Designing a nanobody against S-adenosylmethionine tRNA ribosyltransferase

The target is a bacterial S-adenosylmethionine tRNA ribosyltransferase: MAAQNNDTRGSNRDVRTAIMQLLAARGPDKTICPSEAARRVRPDAWRPLLPIVREAAGQLAAAGTIVVQQGDRTVDVADARGPIRLALASGKSQQQNSQDEKPDP

The starting nanobody, numbered sequentially along its chain, is: EVQLLESGGGLVQPGGSLRLSCAASGRAFVIYTAAWFRQAPGKERELVSEIGVNLDIKYADSVKGRFTISRDNSKNTLYLQMNSLKPEDTAVYYCNAKNPFSPNVPHYWGQGTLVTVSS

The predicted pose of the binder on its target:
């Protein structure tokens, strides 16, 4: 149990990179889910990475790089319950009303 | 495509400080690795610092502890805080953006801002 915790810091960096790789490839109008990022880092042992993906998403969101969404709403990952989606930030000052844009058609 | 415009250069005494800014316009600056390079007269352009899309930061050894890179993605702006300036920091400083996920896309460069450190 204890021996596996030593690479959490490296896993967070790898997850941040995976999130950005996937979003850059997908484009500004699309989203990804946390499992896509986890699977990119560890395809055969990805479920334990899911909490790390949420942490990484929070860091990227705090830096203004991405937004975290539920449905068509931008949310704070720390307050979110249930499934989330990740998307690139728009690259300009967010309107205070990043309300209700649909992440998927 | 991205357009980059540096500002904040000037003349400063040794030991002084300056803050450089690089305003980015165009799409999706957030997916670019952003960096500062500098070129002193008669020398090759060298990396000063970069901040990756995953937020990792690198510094040239000659500036560690004195310079701080940061980016504010809400303003599409890259910064370089330069403290404890020395005459050897005199150079034209260039903002640079590179898409790390598309190796065939060229780097984008600003036109540069001159920093002179002199008594």
């Amino acid at each position: 149990m204890a021996a596996q915790n030593n690479d959490t810091r490296g896993s967070n960096r790898d997850v941040r990179t995976a999130i950005m790789q996937l979003l850059a490839a997908r484009g500004p109008d699309k989203t990804i889910c946390p499992s896509e990022a986890a699977r990119r880092v560890r395809p055969d042992a990805w479920r334990p990475l899911l909490p790390i993906v949420r942490e990484a998403a929070g860091q990227l969101a705090a830096a203004g790089t991405i937004v975290v969404q539920q449905g068509d709403r931008t949310v704070d990952v720390a307050d979110a319950r249930g499934p989330i989606r990740l998307a690139l930030a728009s690259g300009k000052s967010q309107q205070q009303n990043s309300q209700d844009e649909k992440p998927d058609p | 495509e991205v357009q980059l415009l540096e500002s904040g250069g000037g003349l400063v005494q040794p030991g002084g400080s300056l803050r450089l800014s690089c305003a980015a316009s165009g799409r999706a600056f957030v997916i670019y690795t952003a960096a500062w390079f500098r070129q002193a007269p008669g020398k090759e352009r060298e990396l000063v610092s970069e901040i990756g899309v995953n937020l990792d930061i690198k510094y040239a050894d000659s500036v560690k502890g004195r310079f701080t890179i940061s980016r504010d993605n809400s303003k599409n702006t890259l910064y370089l805080q330069m403290n404890s300036l020395k005459p050897e920091d005199t150079a034209v400083y260039y903002c640079n953006a590179k898409n790390p996920f598309s190796p065939n896309v060229p780097h984008y460069w600003g036109q540069g801002t001159l920093v002179t450190v002199s008594s």

Every structure and binding outcome here is a computed prediction, and none has been measured.

The first trial combines I31L, N54D and V105I, and is predicted to weaken binding. In the nanobody's CDR1 loop, Leu31 keeps touching target Leu88 and adds Ala24, while position 105 in CDR3 stays unengaged. In CDR2, Asp54 retains asparagine's hydrogen bonds to target Arg16 and Thr17, but the pose shifts and binder Asp56 loses its salt bridge to Arg16. The nearby negative charges may compete. The starting nanobody remains the working design.

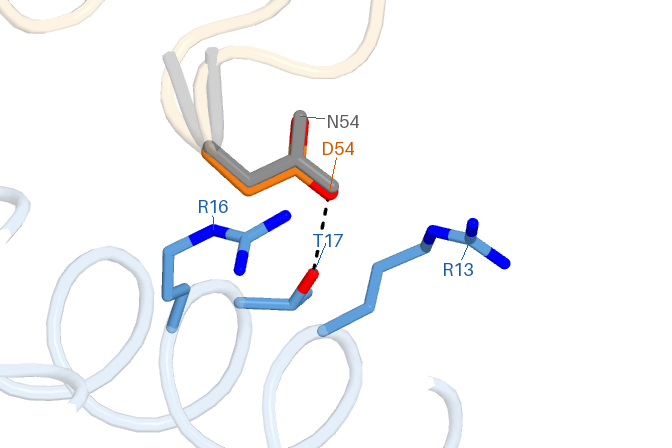
N54D beside target Arg13, Arg16 and Thr17, with the old side chain gray, the new one orange and target residues blue. Only one of the repeated predictions is pictured each time, with dashes for its possible hydrogen bonds; the discussion ignores those that don't recur across predictions.

F101L, in CDR3, is predicted to weaken binding. Phe101 lies against Met20, Gln21 and Ala24 on a target helix, whereas leucine reaches only Gln21. The broad ring seems to cover surface that a smaller hydrophobic group cannot.

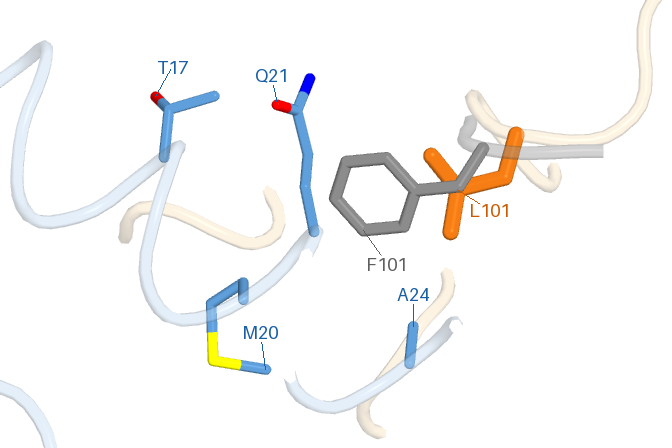
F101L with target Met20, Gln21 and Ala24.

With D56N, binding is predicted to weaken. Asp56 forms salt bridges with target Arg13 and Arg16, but asparagine merely grazes Arg13. The side chains are similar in size, so the missing charge is the likely cause.

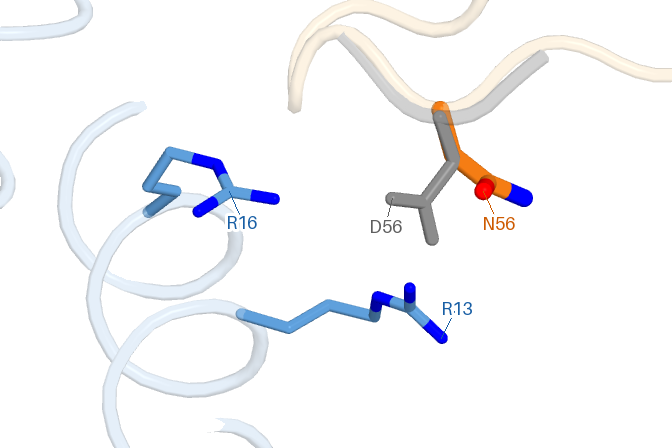
D56N next to target Arg13 and Arg16.

Together, N54F, L55G and V105I are predicted to weaken binding. Phe54 trades hydrogen bonds for packing against target Arg16, Met20 and Leu60, and Gly55 gives up leucine's hold on target Leu60 and Ala63. Binder Asp56 also loses its salt bridges, and Ile105 adds no lasting contact. The new ring apparently cannot repay these losses.

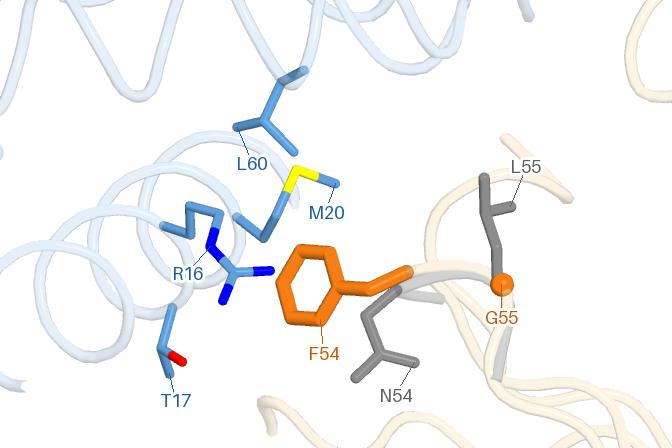
N54F and L55G near target Arg16, Thr17, Met20 and Leu60, with the old binder overlaid on the new pose.

The next trial, I31L with N54D and S102E, is predicted to weaken binding. Leu31 again gains target Ala24, and Glu102 in CDR3 finds no steady partner. Asp54 keeps its hydrogen bonds but no longer rests against target Thr17. The salt bridge from binder Asp56 to target Arg16 breaks once more, casting suspicion on N54D, although I31L accompanies it both times.

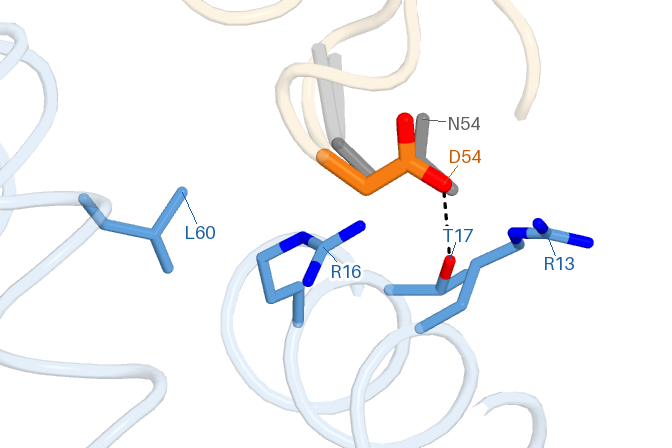
N54D among target Arg13, Arg16, Thr17 and Leu60.

N54R alone is predicted to weaken binding sharply. The complex can no longer be modelled with confidence, so the new contacts are unknown. A long, positive side chain plausibly fits poorly where a compact asparagine sat against target Arg16.

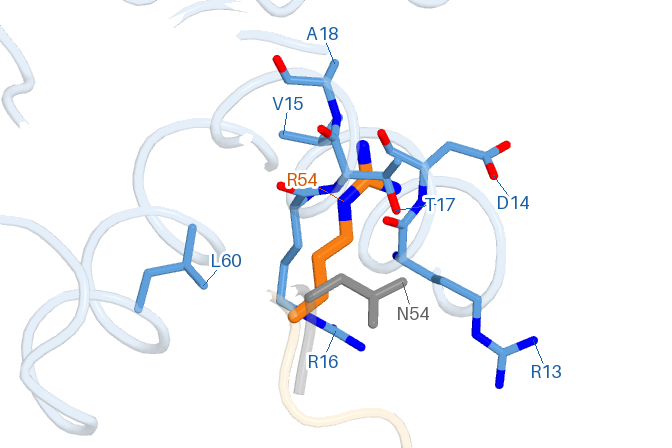
N54R overlaid on the earlier pose, near target Arg13, Arg16 and Thr17.

Combining L55W, D56N and F101Y is predicted to weaken binding greatly, and leaves no reliable pose. The set removes the charge facing the target arginines while enlarging side chains that met target Leu60 and Met20. D56N was already unfavorable alone, and crowding may add to its cost.

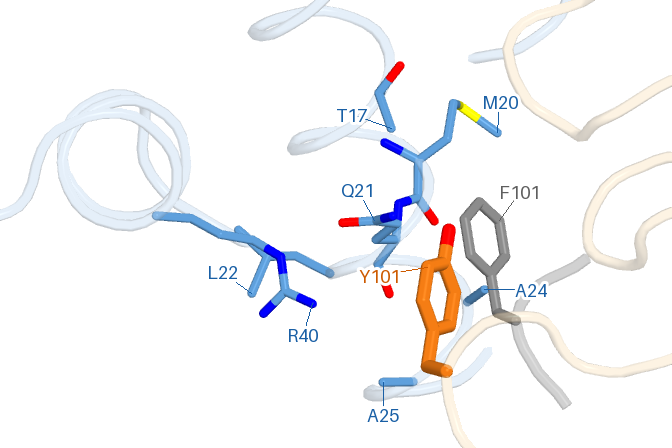
F101Y with target Met20, Gln21, Ala24 and Arg40.

V53I, in CDR2, is predicted to weaken binding. Valine and isoleucine both lean on target Met20, so the contacts do not explain the difference.

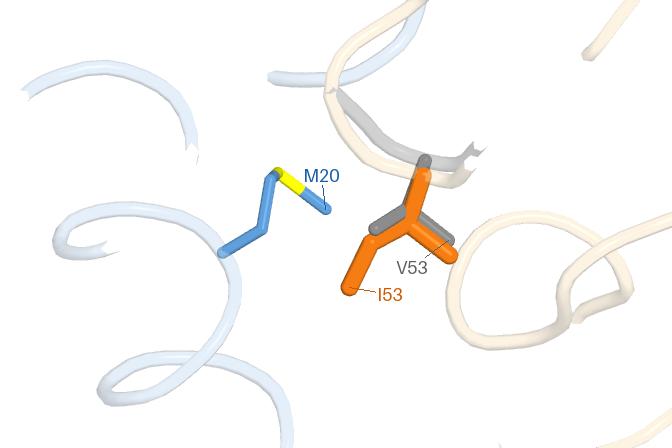
V53I beside target Met20.

A trial of R27W, L55M and D56S is predicted to weaken binding. Trp27 in CDR1 reaches target Pro28, where arginine had no steady contact. However, Met55 leaves target Leu60 and Ala63 for Arg16 and Gln59, and Ser56 lets go of the arginines. The losses in CDR2 probably outweigh the gain in CDR1.

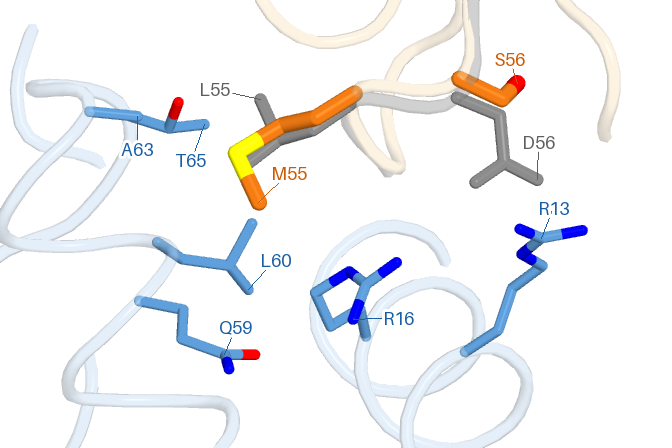
L55M and D56S with target Arg13, Arg16, Gln59, Leu60 and Ala63.

Binding is predicted to weaken with F101D. Aspartate stays against target Gln21 and hydrogen bonds to it, but abandons Met20 and Ala24. Asn73, in the nanobody framework, also loses its hydrogen bond to target Thr65. A small charged group looks like a poor replacement for a ring on this largely nonpolar patch.

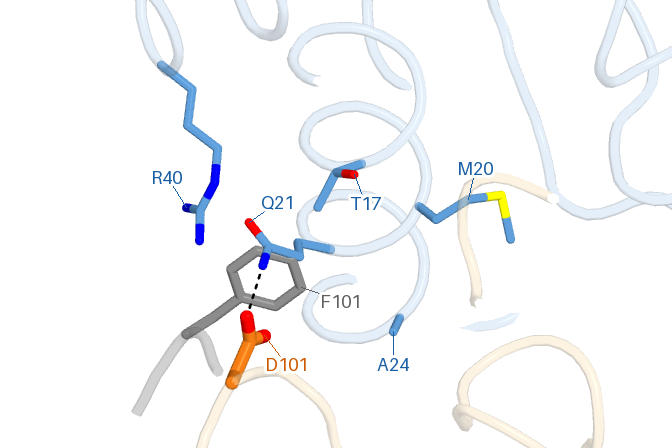
F101D facing target Met20, Gln21 and Ala24.

V30P, D56E and F101Y are together predicted to weaken binding severely. Val30 in CDR1 only brushed the target, while Asp56 and Phe101 were well engaged. With no trustworthy structure for the variant, the damage cannot be traced to any one substitution.

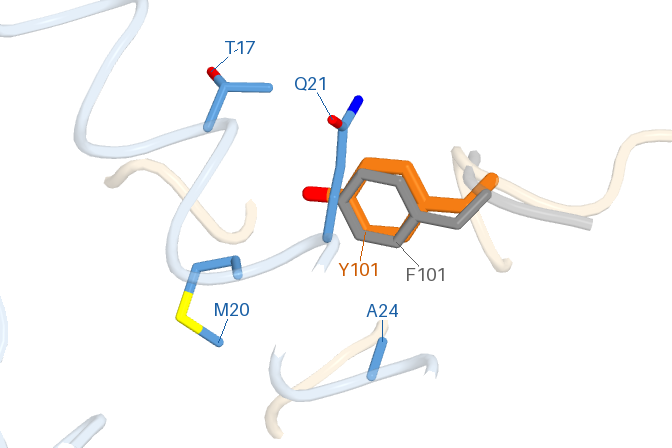
F101Y near target Thr17, Met20, Gln21 and Ala24.

The combination of V30I, N54L and D56E is predicted to weaken binding. In a shifted pose, Ile30 settles against target Thr65, Leu88 and Ala89, but Leu54 loses asparagine's hydrogen bonds and Glu56 makes no stable contact. Binder Leu55 also slips off target Leu60, and binder Asn73 loses its bond to Thr65. In this setting, keeping a negative charge at 56 is not enough to preserve the salt bridges.

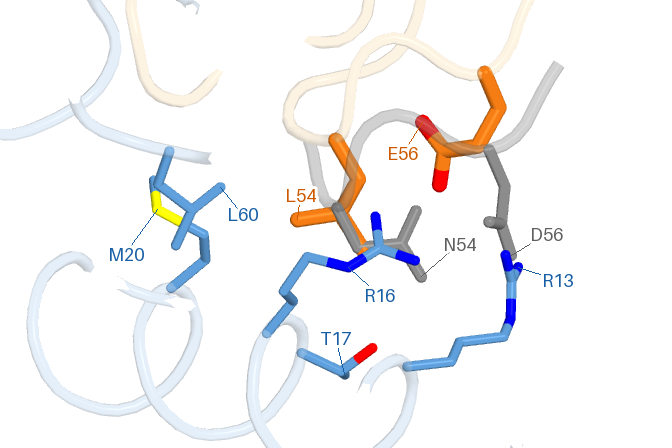
N54L and D56E with target Arg13, Arg16 and Thr17.

On its own, F101Y is predicted to weaken binding. Tyrosine keeps target Gln21 and Ala24 but loses Met20, and binder Asn54 stops resting against target Thr17. The added hydroxyl may displace the ring. Leucine, aspartate and tyrosine have each lost Met20, which suggests that this contact is much of phenylalanine's value.

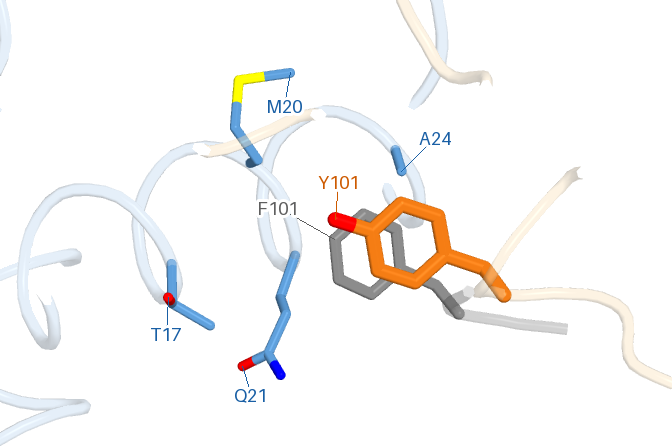
F101Y alongside target Thr17, Met20, Gln21 and Ala24.

V53P is predicted to strengthen binding. Proline touches target Met20 just as valine and isoleucine do, so the contacts offer no explanation. One possibility is that its ring restricts the backbone and steadies the neighboring CDR2 residues, something isoleucine's extra bulk would not do. The working design now carries Pro53.

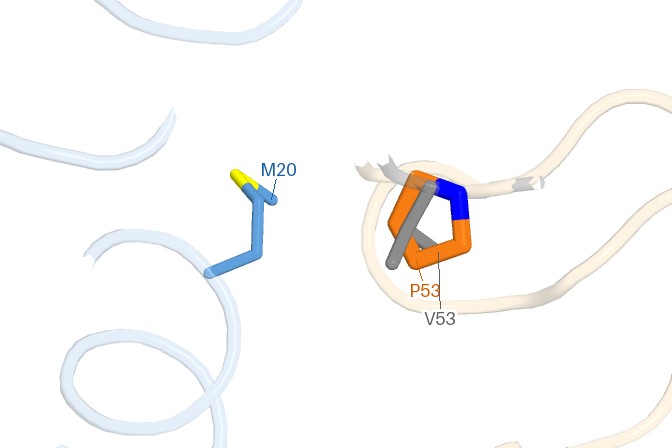
V53P beside target Met20.

On that background, R27G, L55F and D56L are predicted to weaken binding greatly, and no dependable pose emerges. Leu56 cannot form salt bridges with the target arginines, and Phe55 may be too large for leucine's place by target Leu60 and Ala63. Arg27 had no steady contact to lose, though glycine could loosen its loop. The working design is unchanged.

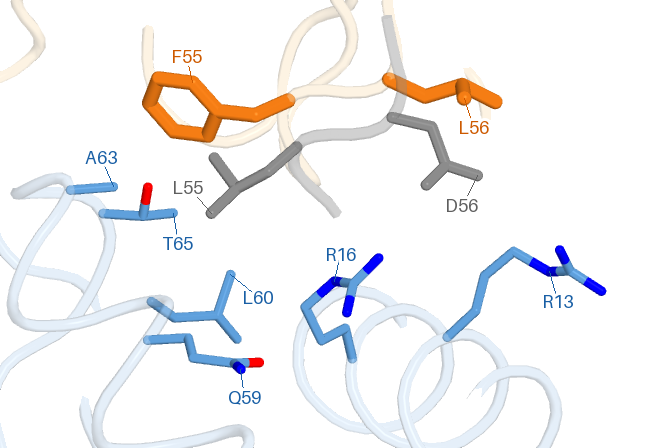
L55F and D56L with target Arg13, Arg16, Leu60 and Ala63.

R27M, A28H and I31L, all in CDR1, are predicted to strengthen binding. Where Ala28 had no lasting contact, His28 lies against target Leu88 and Gly91 and hydrogen bonds to the backbone of Ala89 and Gly91. Histidine suits such a site because its flat ring offers both a packing surface and polar nitrogens. Met27 stays unengaged, and Leu31 touches target Ala24 and Leu88, as Ile31 already does in the Pro53 design. His28 is thus a plausible contributor, but no trial isolates it. All three substitutions join the working design.

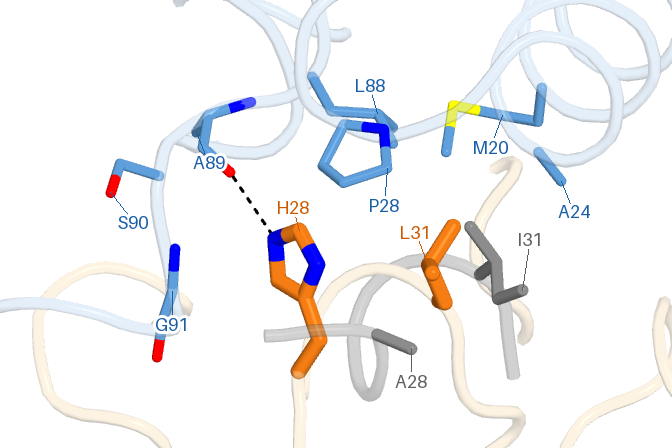
I31L and A28H with target Ala24, Leu88, Ala89 and Gly91.

Adding H28R, V30H and N54L is predicted to weaken binding steeply. The set replaces the histidine at the target's Ala89 to Gly91 loop, a valine now resting on target Thr65, and the asparagine bonded to target Thr17. Any of these could matter, and the modelled complex is too uncertain to say which. None is kept.

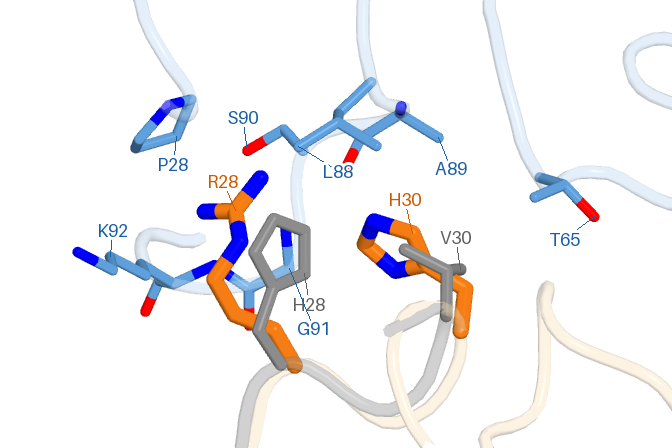
H28R and V30H overlaid on the earlier pose, near target Thr65, Leu88, Ala89 and Gly91.

With L55K, binding is predicted to weaken drastically, and the nanobody cannot be placed reliably. Leu55 sat against the nonpolar Leu60 and Ala63 of the target. Lysine would probably have to bury a positive charge there, not far from target Arg16, and the working design keeps its leucine.

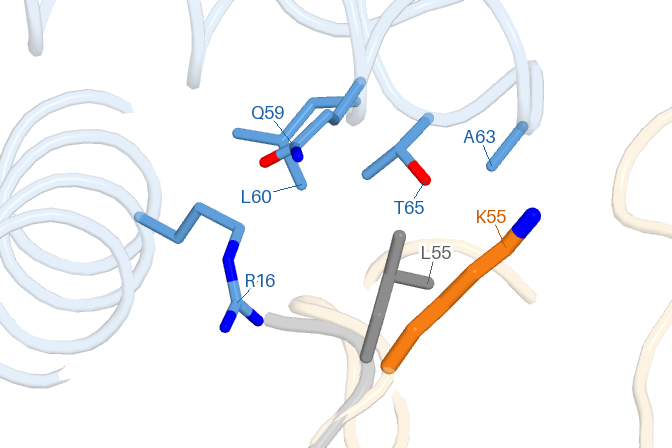
L55K overlaid on the earlier pose, near target Arg16, Leu60 and Ala63.

The best design overall carries R27M, A28H, I31L and V53P. Its interface is modelled with confidence, and it is predicted to bind far more strongly than the starting nanobody.

Its sequence is: EVQLLESGGGLVQPGGSLRLSCAASGMHFVLYTAAWFRQAPGKERELVSEIGPNLDIKYADSVKGRFTISRDNSKNTLYLQMNSLKPEDTAVYYCNAKNPFSPNVPHYWGQGTLVTVSS

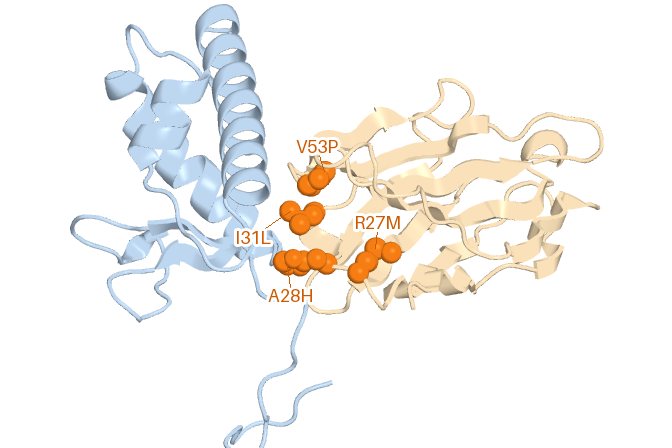
The final complex, with the target pale blue, the binder pale orange and side chains that differ from the start as orange spheres.

Against this target, the predictions favor a CDR2 with closely matched chemistry. Pro53 sits on target Met20, and the small, neutral Asn54 hydrogen bonds to target Arg16 and Thr17. The hydrophobic Leu55 covers target Leu60 and Ala63, while the short, acidic Asp56 rests against target Arg13 and forms a salt bridge with Arg16. In CDR3 they favor phenylalanine at 101, spanning target Met20, Gln21 and Ala24. Framework Asn73, which is never varied, adds hydrogen bonds to target Ala63 and Thr65.

In CDR1, the favored arrangement has His28 bonding to the backbone of the target's Ala89 to Gly91 loop, with hydrophobic Val30 on target Thr65 and Leu31 on target Ala24 and Leu88. The evidence for these positions comes only from combined substitutions.

The clearest things to avoid, by these predictions, are a positive charge at binder position 54 or 55, loss of the charge at 56, isoleucine at 53, and replacements at 101 that give up target Met20. Variants that gain contacts while disturbing the polar network around target Arg13, Arg16 and Thr17 are consistently predicted to bind more weakly, so added contacts look most useful when that network stays in place.